Tuning a minibinder against a PadR family transcription regulator

The starting design is a helical minibinder of 70 residues, set against a PadR N-terminal domain-containing transcription regulator from Actinomycetes.

Target sequence: MASTQATSFPAEWLRGLTPLAVISVLASAPMHGYAIGQALEEASIGKVKGGTLYPILAKLEAQNIVNSEWEHADSGPGRKIFTLTEHGKQHATAMKQQWASFANSINQITNNIEG

Starting binder sequence: SELKRKIAELVKEYENANKKDIEKIEDEIMSAAYKLVKEKFGDGLSKNEALDYAYKIMIYYMENPEFDSF

Predicted structure:
Amino acid sequence: MASTQATSFPAEWLRGLTPLAVISVLASAPMHGYAIGQALEEASIGKVKGGTLYPILAKLEAQNIVNSEWEHADSGPGRKIFTLTEHGKQHATAMKQQWASFANSINQITNNIEG
Amino acid sequence: SELKRKIAELVKEYENANKKDIEKIEDEIMSAAYKLVKEKFGDGLSKNEALDYAYKIMIYYMENPEFDSF
């Protein structure tokens, strides 16, 4: 049964494209995980749950695309802040170019559909 | 344990929370997870190591929302 979490776009699209959206948000500023999720929702990507977002961040960190550090607080546990690495910035630029080319190709093909 | 049950309940709350509450609920999840780490390891981990472990616990519960809390 398809998840209702993909309310704006097909789930298949979101699963493949959410990592690009995450690195794109981080290109503007370092952010906590919940702030990344909020930025994606504000960009109309849809509601991205923690159970999807945090594993994506962990994978990006393992690939050295994203780095994380603890931002400690006087009370409470502190929070992780995520940043793009220098490799991540180069990767983001490449993925932006590849996305533009892919989107153009898809648009050309969908012209075959009437309406 | 009671901490595991609390974490499961808080994660469920987190995934349904309004934007204004999500930061506080995440802090509560991390606090409960950190306490669970301290129960397991005592003073055997540095603060950052314990936080990293607690963070992984939080992610585990978020990935497994149907995980039994009973």
């Amino acid at each position: 049964m398809a998840s209702t979490q993909a309310t704006s776009f097909p789930a298949e699209w979101l699963r493949g494209l959410t990592p690009l959206a995450v690195i794109s948000v981080l290109a503007s500023a370092p952010m906590h995980g919940y702030a990344i999720g909020q930025a994606l929702e504000e960009a109309s990507i849809g509601k991205v749950k923690g159970g999807t977002l945090y594993p994506i961040l962990a994978k990006l960190e393992a690939q050295n695309i994203v780095n994380s550090e603890w931002e400690h607080a006087d009370s409470g546990p502190g929070r992780k802040i995520f940043t793009l690495t220098e490799h991540g910035k180069q990767h983001a630029t490449a993925m932006k170019q590849q996305w533009a080319s892919f989107a153009n190709s898809i648009n050309q093909i969908t012209n075959n559909i009437e309406g | 344990s009671e901490l595991k049950r609390k974490i499961a309940e808080l994660v469920k709350e987190y995934e349904n929370a309004n934007k204004k509450d999500i930061e506080k609920i995440e802090d509560e999840i991390m606090s409960a997870a950190y306490k669970l780490v301290k129960e397991k390891f005592g003073d055997g981990l540095s603060k950052n190591e314990a936080l990293d472990y607690a963070y992984k616990i939080m992610i585990y519960y978020m990935e497994n929302p149907e995980f039994d809390s009973f």

The binder's first helix meets target K49, G50 and G51. Its second runs past target Y34 and R79, and its third covers target Y54, P55, W70 and K80. All structures and binding effects described here are inferred by computation, not observed. Target residues are labelled as such; all other residues, and all mutations, belong to the binder.

1. The first step makes I22L, E26W, N48T and Y55Q. Originally, I22 and N48 only graze the target, E26 hydrogen bonds to target Y54, and Y55 lies against target Y54, W70 and K80. The mutations are predicted to make the binder less potent than the starting design. L22 reaches target Q38 and W26 rests on target Y54 and R79, but Q55 loses target Y54. That loss, or the missing E26 hydrogen bond, may outweigh the gains.

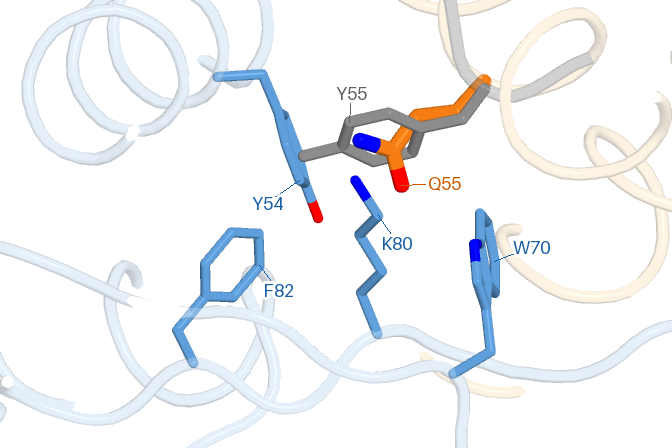
Y55Q beside target Y54, W70, K80 and F82, with the old side chain gray, the new one orange and target residues blue. These views use one predicted model apiece and draw its polar contacts as dashes; the text counts only contacts that most of the models share.

2. Next come E23N, N48L, L51M and Y55T. E23 hydrogen bonds to target Y34 and pairs with target R79, while L51 sits on target W70 and P77. In the model, this mutant looks like a large step backward. M51 keeps its partners, but N23 forms no salt bridge, T55 merely brushes target W70, and D52 loses its bridge to target K80. Lost packing and charge pairing probably both contribute.

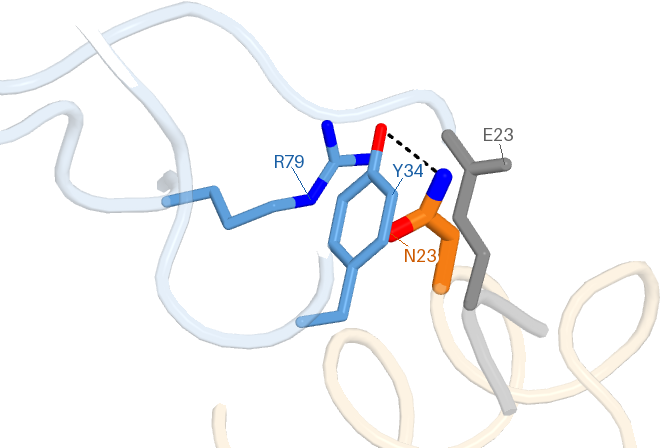
E23N beside target Y34 and R79.

3. I22R, E23K, D27V and Y55I replace, among other residues, the acids that pair with target R79 and the ring that covers target W70. Versus the running best, predicted binding is far worse. No reliable bound arrangement emerges, though new positive charges near target R79 could plausibly repel it.

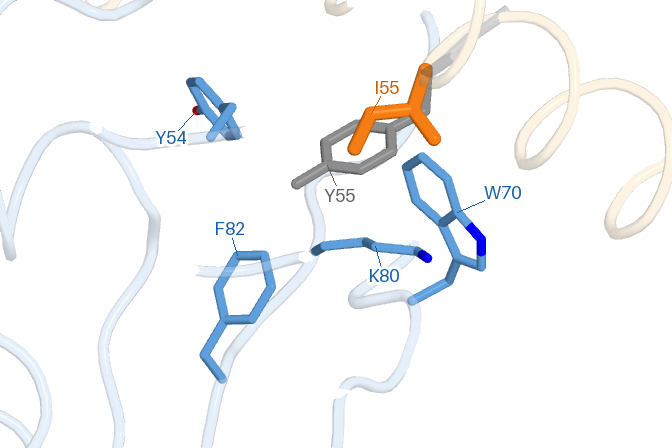
Y55I with target Y54, W70, K80 and F82.

4. This step combines E23F, S31L, L51D and M62Q. E23 engages target Y34 and R79, S31 and L51 lie by target P77, and M62 covers target G50 and Y54. The variant is computed to bind much more weakly than the running best. D51 gains hydrogen bonds to target H72 and the target G78 backbone, but F23 loses target R79 and I59 leaves target P55. Placing a charge against nonpolar rings may add to the cost.

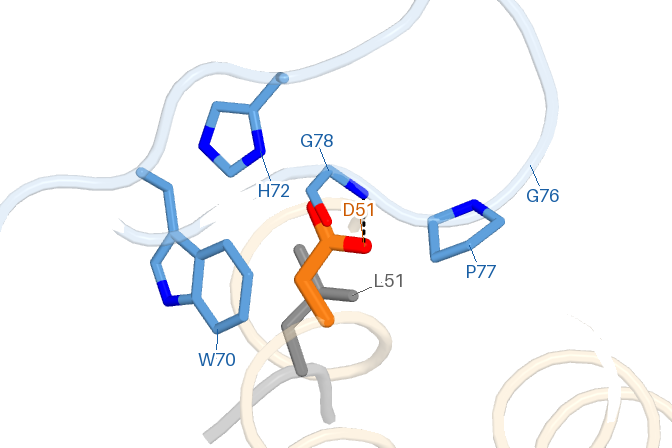
L51D among target W70, H72, P77 and G78.

5. E15D shortens an acid that rests on target K49 and hydrogen bonds to the backbone of target G50 and G51. The variant is predicted to associate more readily and becomes the running best. D15 keeps target K49 and G50 and adds a backbone hydrogen bond with target K47, while K19 gains a salt bridge to target E42. The shorter side chain may seat the binder more snugly against this loop.

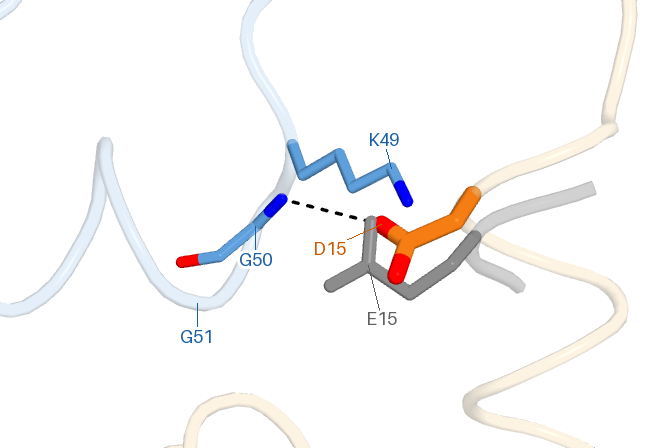
E15D beside target K49, G50 and G51.

6. With D15 carried forward, the mutations are D15H, K19Q, E26L and M62Q. D15 holds the loop around target K49, K19 meets target Q38 and E42, and E26 and M62 touch target Y54. After these changes, the predicted affinity is far lower. The model cannot place the binder with confidence, so lost polar anchors are only a possible cause.

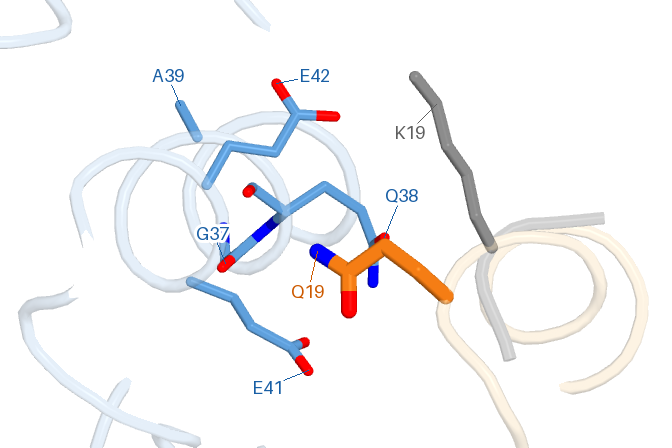
K19Q near target Q38, E41 and E42, with the variant laid onto the earlier design's pose.

7. E23W alone replaces the glutamate that engages target Y34 and R79. It is expected to leave the binder less potent than the running best. W23 still lies against both residues but makes neither the hydrogen bond nor the salt bridge, suggesting that bulk here does not repay their loss.

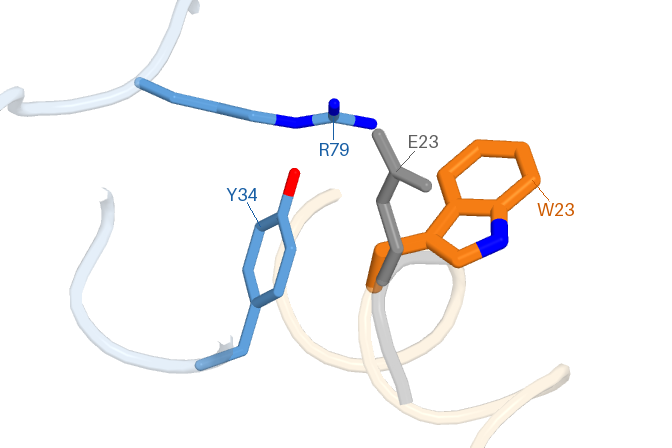
E23W beside target Y34 and R79.

8. I59Q changes a residue nestled against target Y54 and P55. By prediction, the mutant looks like a step backward. Q59 only skims target Y54 and A58, so this patch appears to prefer a nonpolar partner.

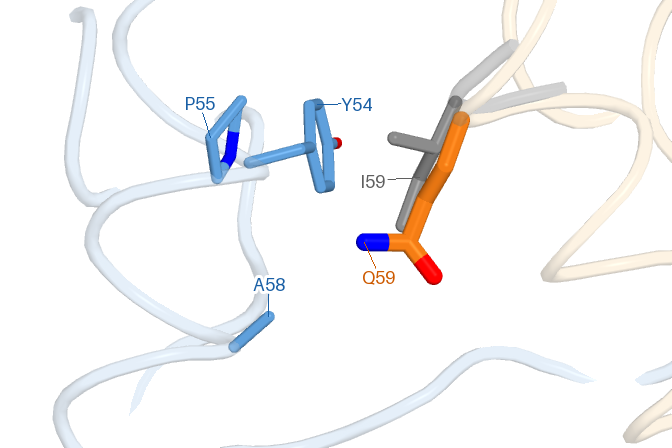
I59Q with target Y54, P55 and A58.

9. I22F, E23W, N48W and M58Y all introduce aromatic rings. In the running best, I22 and E23 contact target Y34, N48 hydrogen bonds to target H72, and M58 touches target Y54. Against that design, modelled binding is far worse. The binder's placement is uncertain; crowding may compound the cost of E23W.

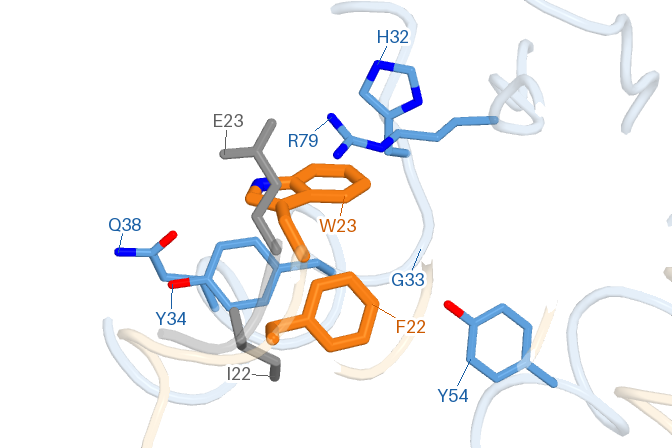
E23W and I22F near target Y34, Q38, Y54 and R79.

10. Y55F removes the hydroxyl from the ring lying on target Y54, W70 and K80. This binder is predicted to bind about as strongly as the running best, which stays unchanged. F55 keeps the same partners, implying that the ring does the work.

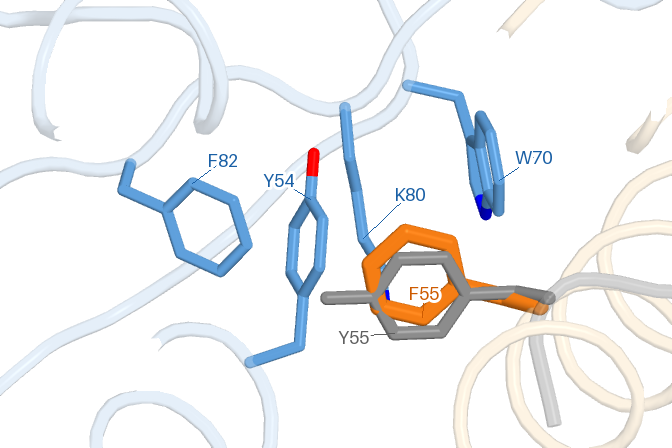
Y55F beside target Y54, W70, K80 and F82.

11. Y14N, E23W, E26F and L51T alter residues that touch target G50, Y34, Y54 and W70, respectively. The variant is expected to associate much less readily than the running best. No dependable complex is found, so contacts cannot apportion the loss.

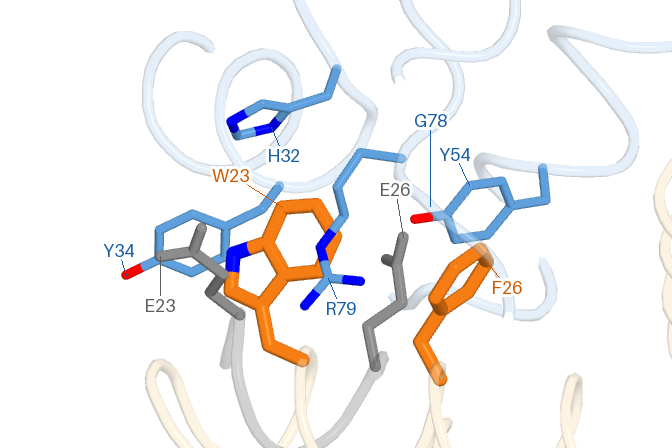
E23W and E26F near target Y34, Y54 and R79.

12. N48D puts an acid in place of the amide that hydrogen bonds to target H72. Afterward, the computed affinity is about the same, and the mutation is not kept. D48 preserves the bond, which either side chain seems able to supply.

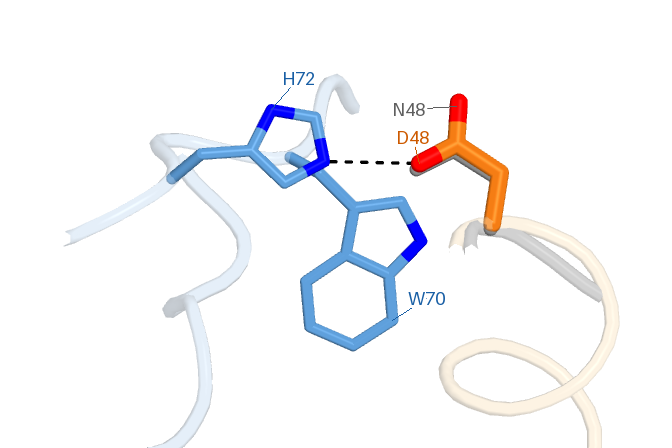
N48D beside target W70 and H72.

13. This step makes K19L, N48V, L51V and E63Q. K19 pairs with target E42, N48 bonds to target H72, L51 covers target W70 and P77, and E63 meets target G51 and P55. The set is predicted to render the binder far less potent. L19 loses the salt bridge, V48 makes no lasting contact, and D52 gives up its hydrogen bond to target W70. Most packing survives, pointing to these polar losses.

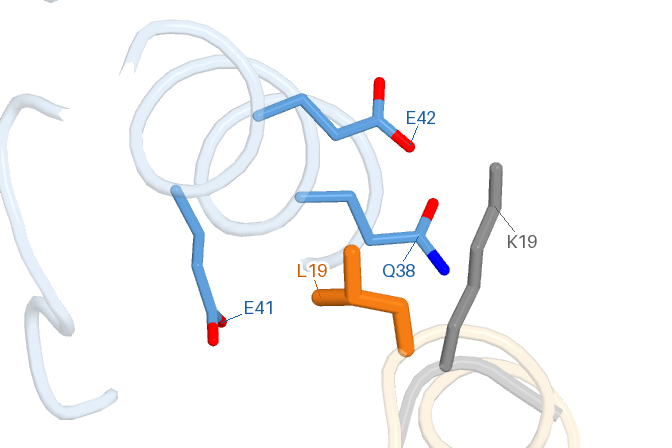
K19L near target Q38, E41 and E42.

14. I22W, M30L, M58I and M62D come together. I22 rests on target Y34, M30 on target W70 and P77, and M58 and M62 on target Y54. The mutant looks like a major setback in predicted binding. Its docking is unresolved, but reshaping the methionine surface, including adding a charge, may spoil the fit.

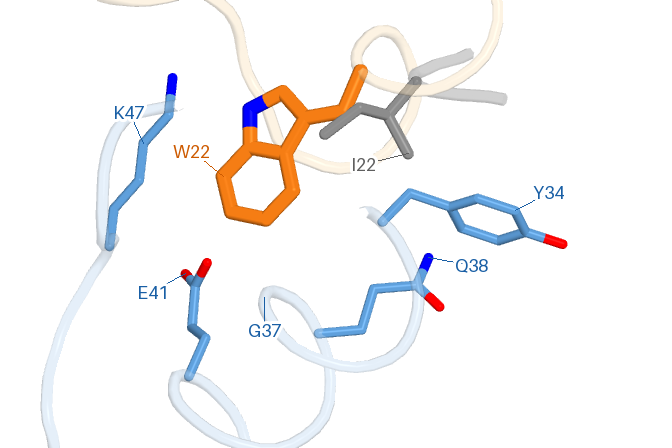
I22W among target Y34, G37, Q38, E41 and K47.

15. D27H, S31N, M58Q and M62V follow. D27 pairs with target R79, S31 touches target P77, and both methionines adjoin target Y54. Versus the running best, the variant is computed to bind far worse. Again no trustworthy pose results; poorer coverage of target Y54 is one possibility.

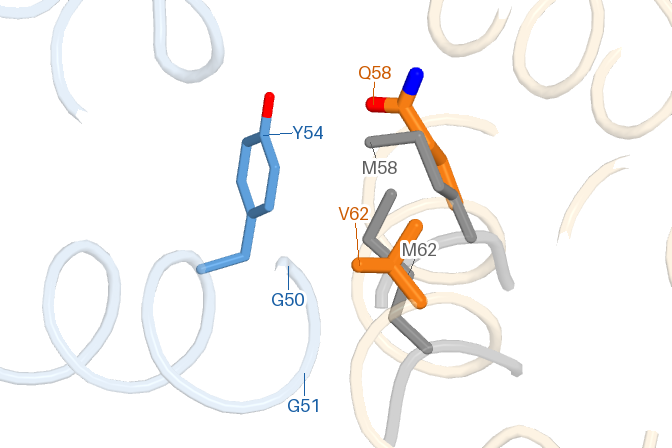
M62V and M58Q near target G50, G51 and Y54, with the variant laid onto the earlier design's pose.

16. D27I exchanges an acid paired with target R79 for a branched hydrocarbon. This binder is predicted to bind about as strongly as the running best, and D27 stays. I27 leans against target R79, so either packing compensates or this salt bridge contributes little.

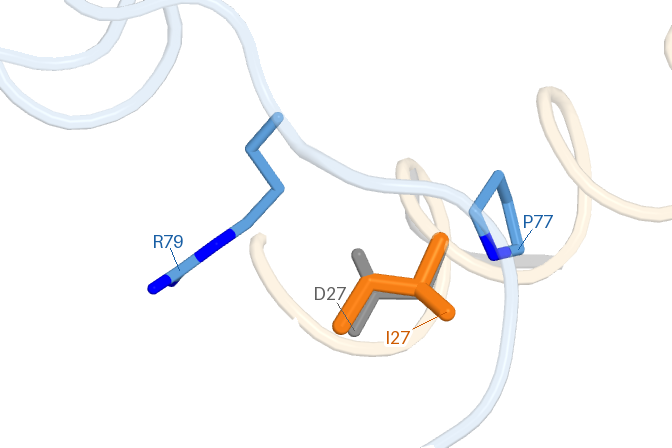
D27I beside target P77 and R79.

17. Y14F, I22W, E23P and Y55F are made together. Y14 touches target G50, I22 target Y34, E23 target Y34 and R79, and Y55 target Y54, W70 and K80. The variant is predicted to associate more readily and becomes the running best. W22 spreads across target Y34, G37, V48, K49, G50, L53 and Y54. F14 adds target Y54, P23 retains only target Y34, and K19 switches its salt bridge to target E41. The tryptophan's broad packing may offset the lost E23 bonds, and proline is often tolerated near a helix's start. Still, no mutation can take sole credit, and I22W did not rescue step 14.

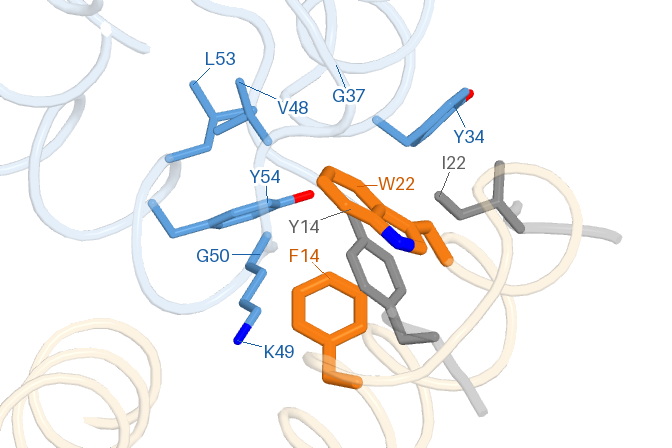
I22W and Y14F among target Y34, G37, V48, K49, G50, L53 and Y54.

18. The new running best receives F14M, K19T, E26D and D52L. F14 and E26 contact target Y54, K19 holds target E41 and V48, and D52 bonds to target W70 and K80. After these mutations, the modelled affinity is far lower. M14 keeps its partners, but T19, D26 and L52 lack their predecessors' hydrogen bonds and salt bridges, a likely source of the decline.

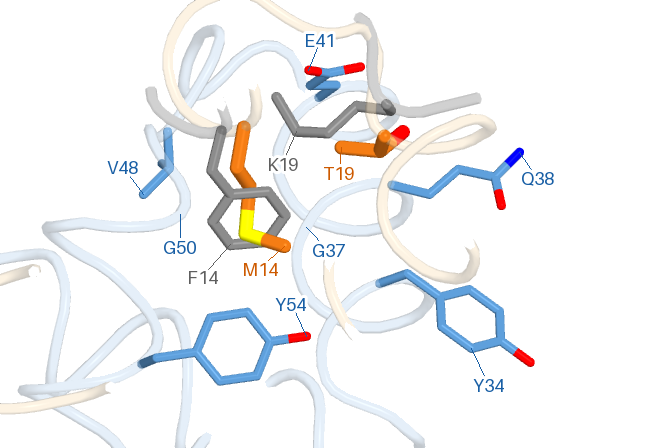
K19T and F14M near target G37, E41, V48, G50 and Y54.

19. F14M, D15N, D52L and M62F are combined. F14 and M62 both touch target G50 and Y54, D15 meets target K49 and G51, and D52 bonds to target W70 and K80. The set is expected to make the binder far less potent. N15 and F62 keep their partners, but M14 leaves target G50, L52 makes only glancing contact, and I59 slips off target P55. D52L, shared with step 18, is a plausible cause, though F14M is shared too.

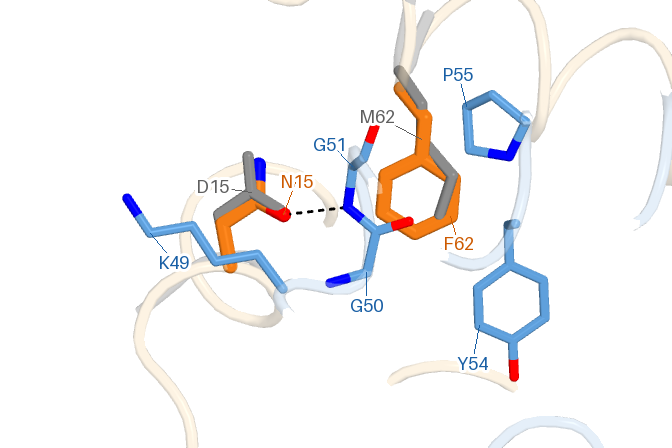
M62F and D15N beside target K49, G50, G51, Y54 and P55.

The best design overall comes from step 17 and carries Y14F, E15D, I22W, E23P and Y55F. It is predicted to bind far better than the start, with a confidently modelled interface.

Final binder sequence: SELKRKIAELVKEFDNANKKDWPKIEDEIMSAAYKLVKEKFGDGLSKNEALDYAFKIMIYYMENPEFDSF

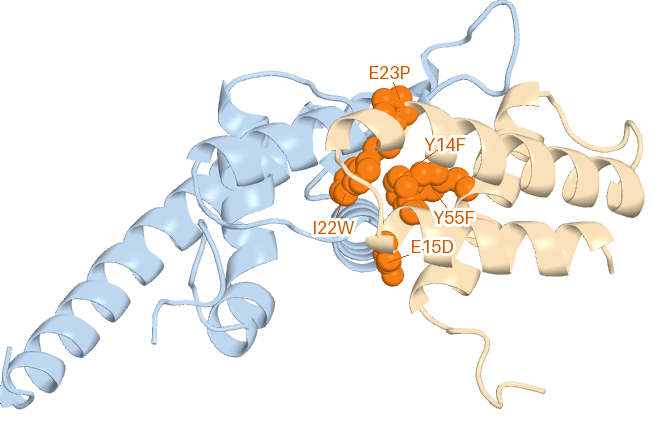
The final complex, with the target pale blue, the binder pale orange and side chains that differ from the start as orange spheres.

The predictions favor a nonpolar core around target Y54 and W70. W22 fills the space between target Y34 and Y54, alongside F14 and P23, although these are supported only as a group. Position 55 suits an aromatic ring, with or without a hydroxyl, and position 59 prefers isoleucine to polar glutamine. M30, L51, M58 and M62 complete the surface.

Around this core, the predictions favor a short acid at position 15 and retention of the polar links from K19 to target E41, E26 to target Y54, and D52 to target W70 and K80. Position 27 tolerates isoleucine and position 48 aspartate. The changes to avoid are tryptophan at 23, small side chains at 55, polar residues in the core and removal of several polar links at once, bearing in mind that much of this evidence comes from combined mutations.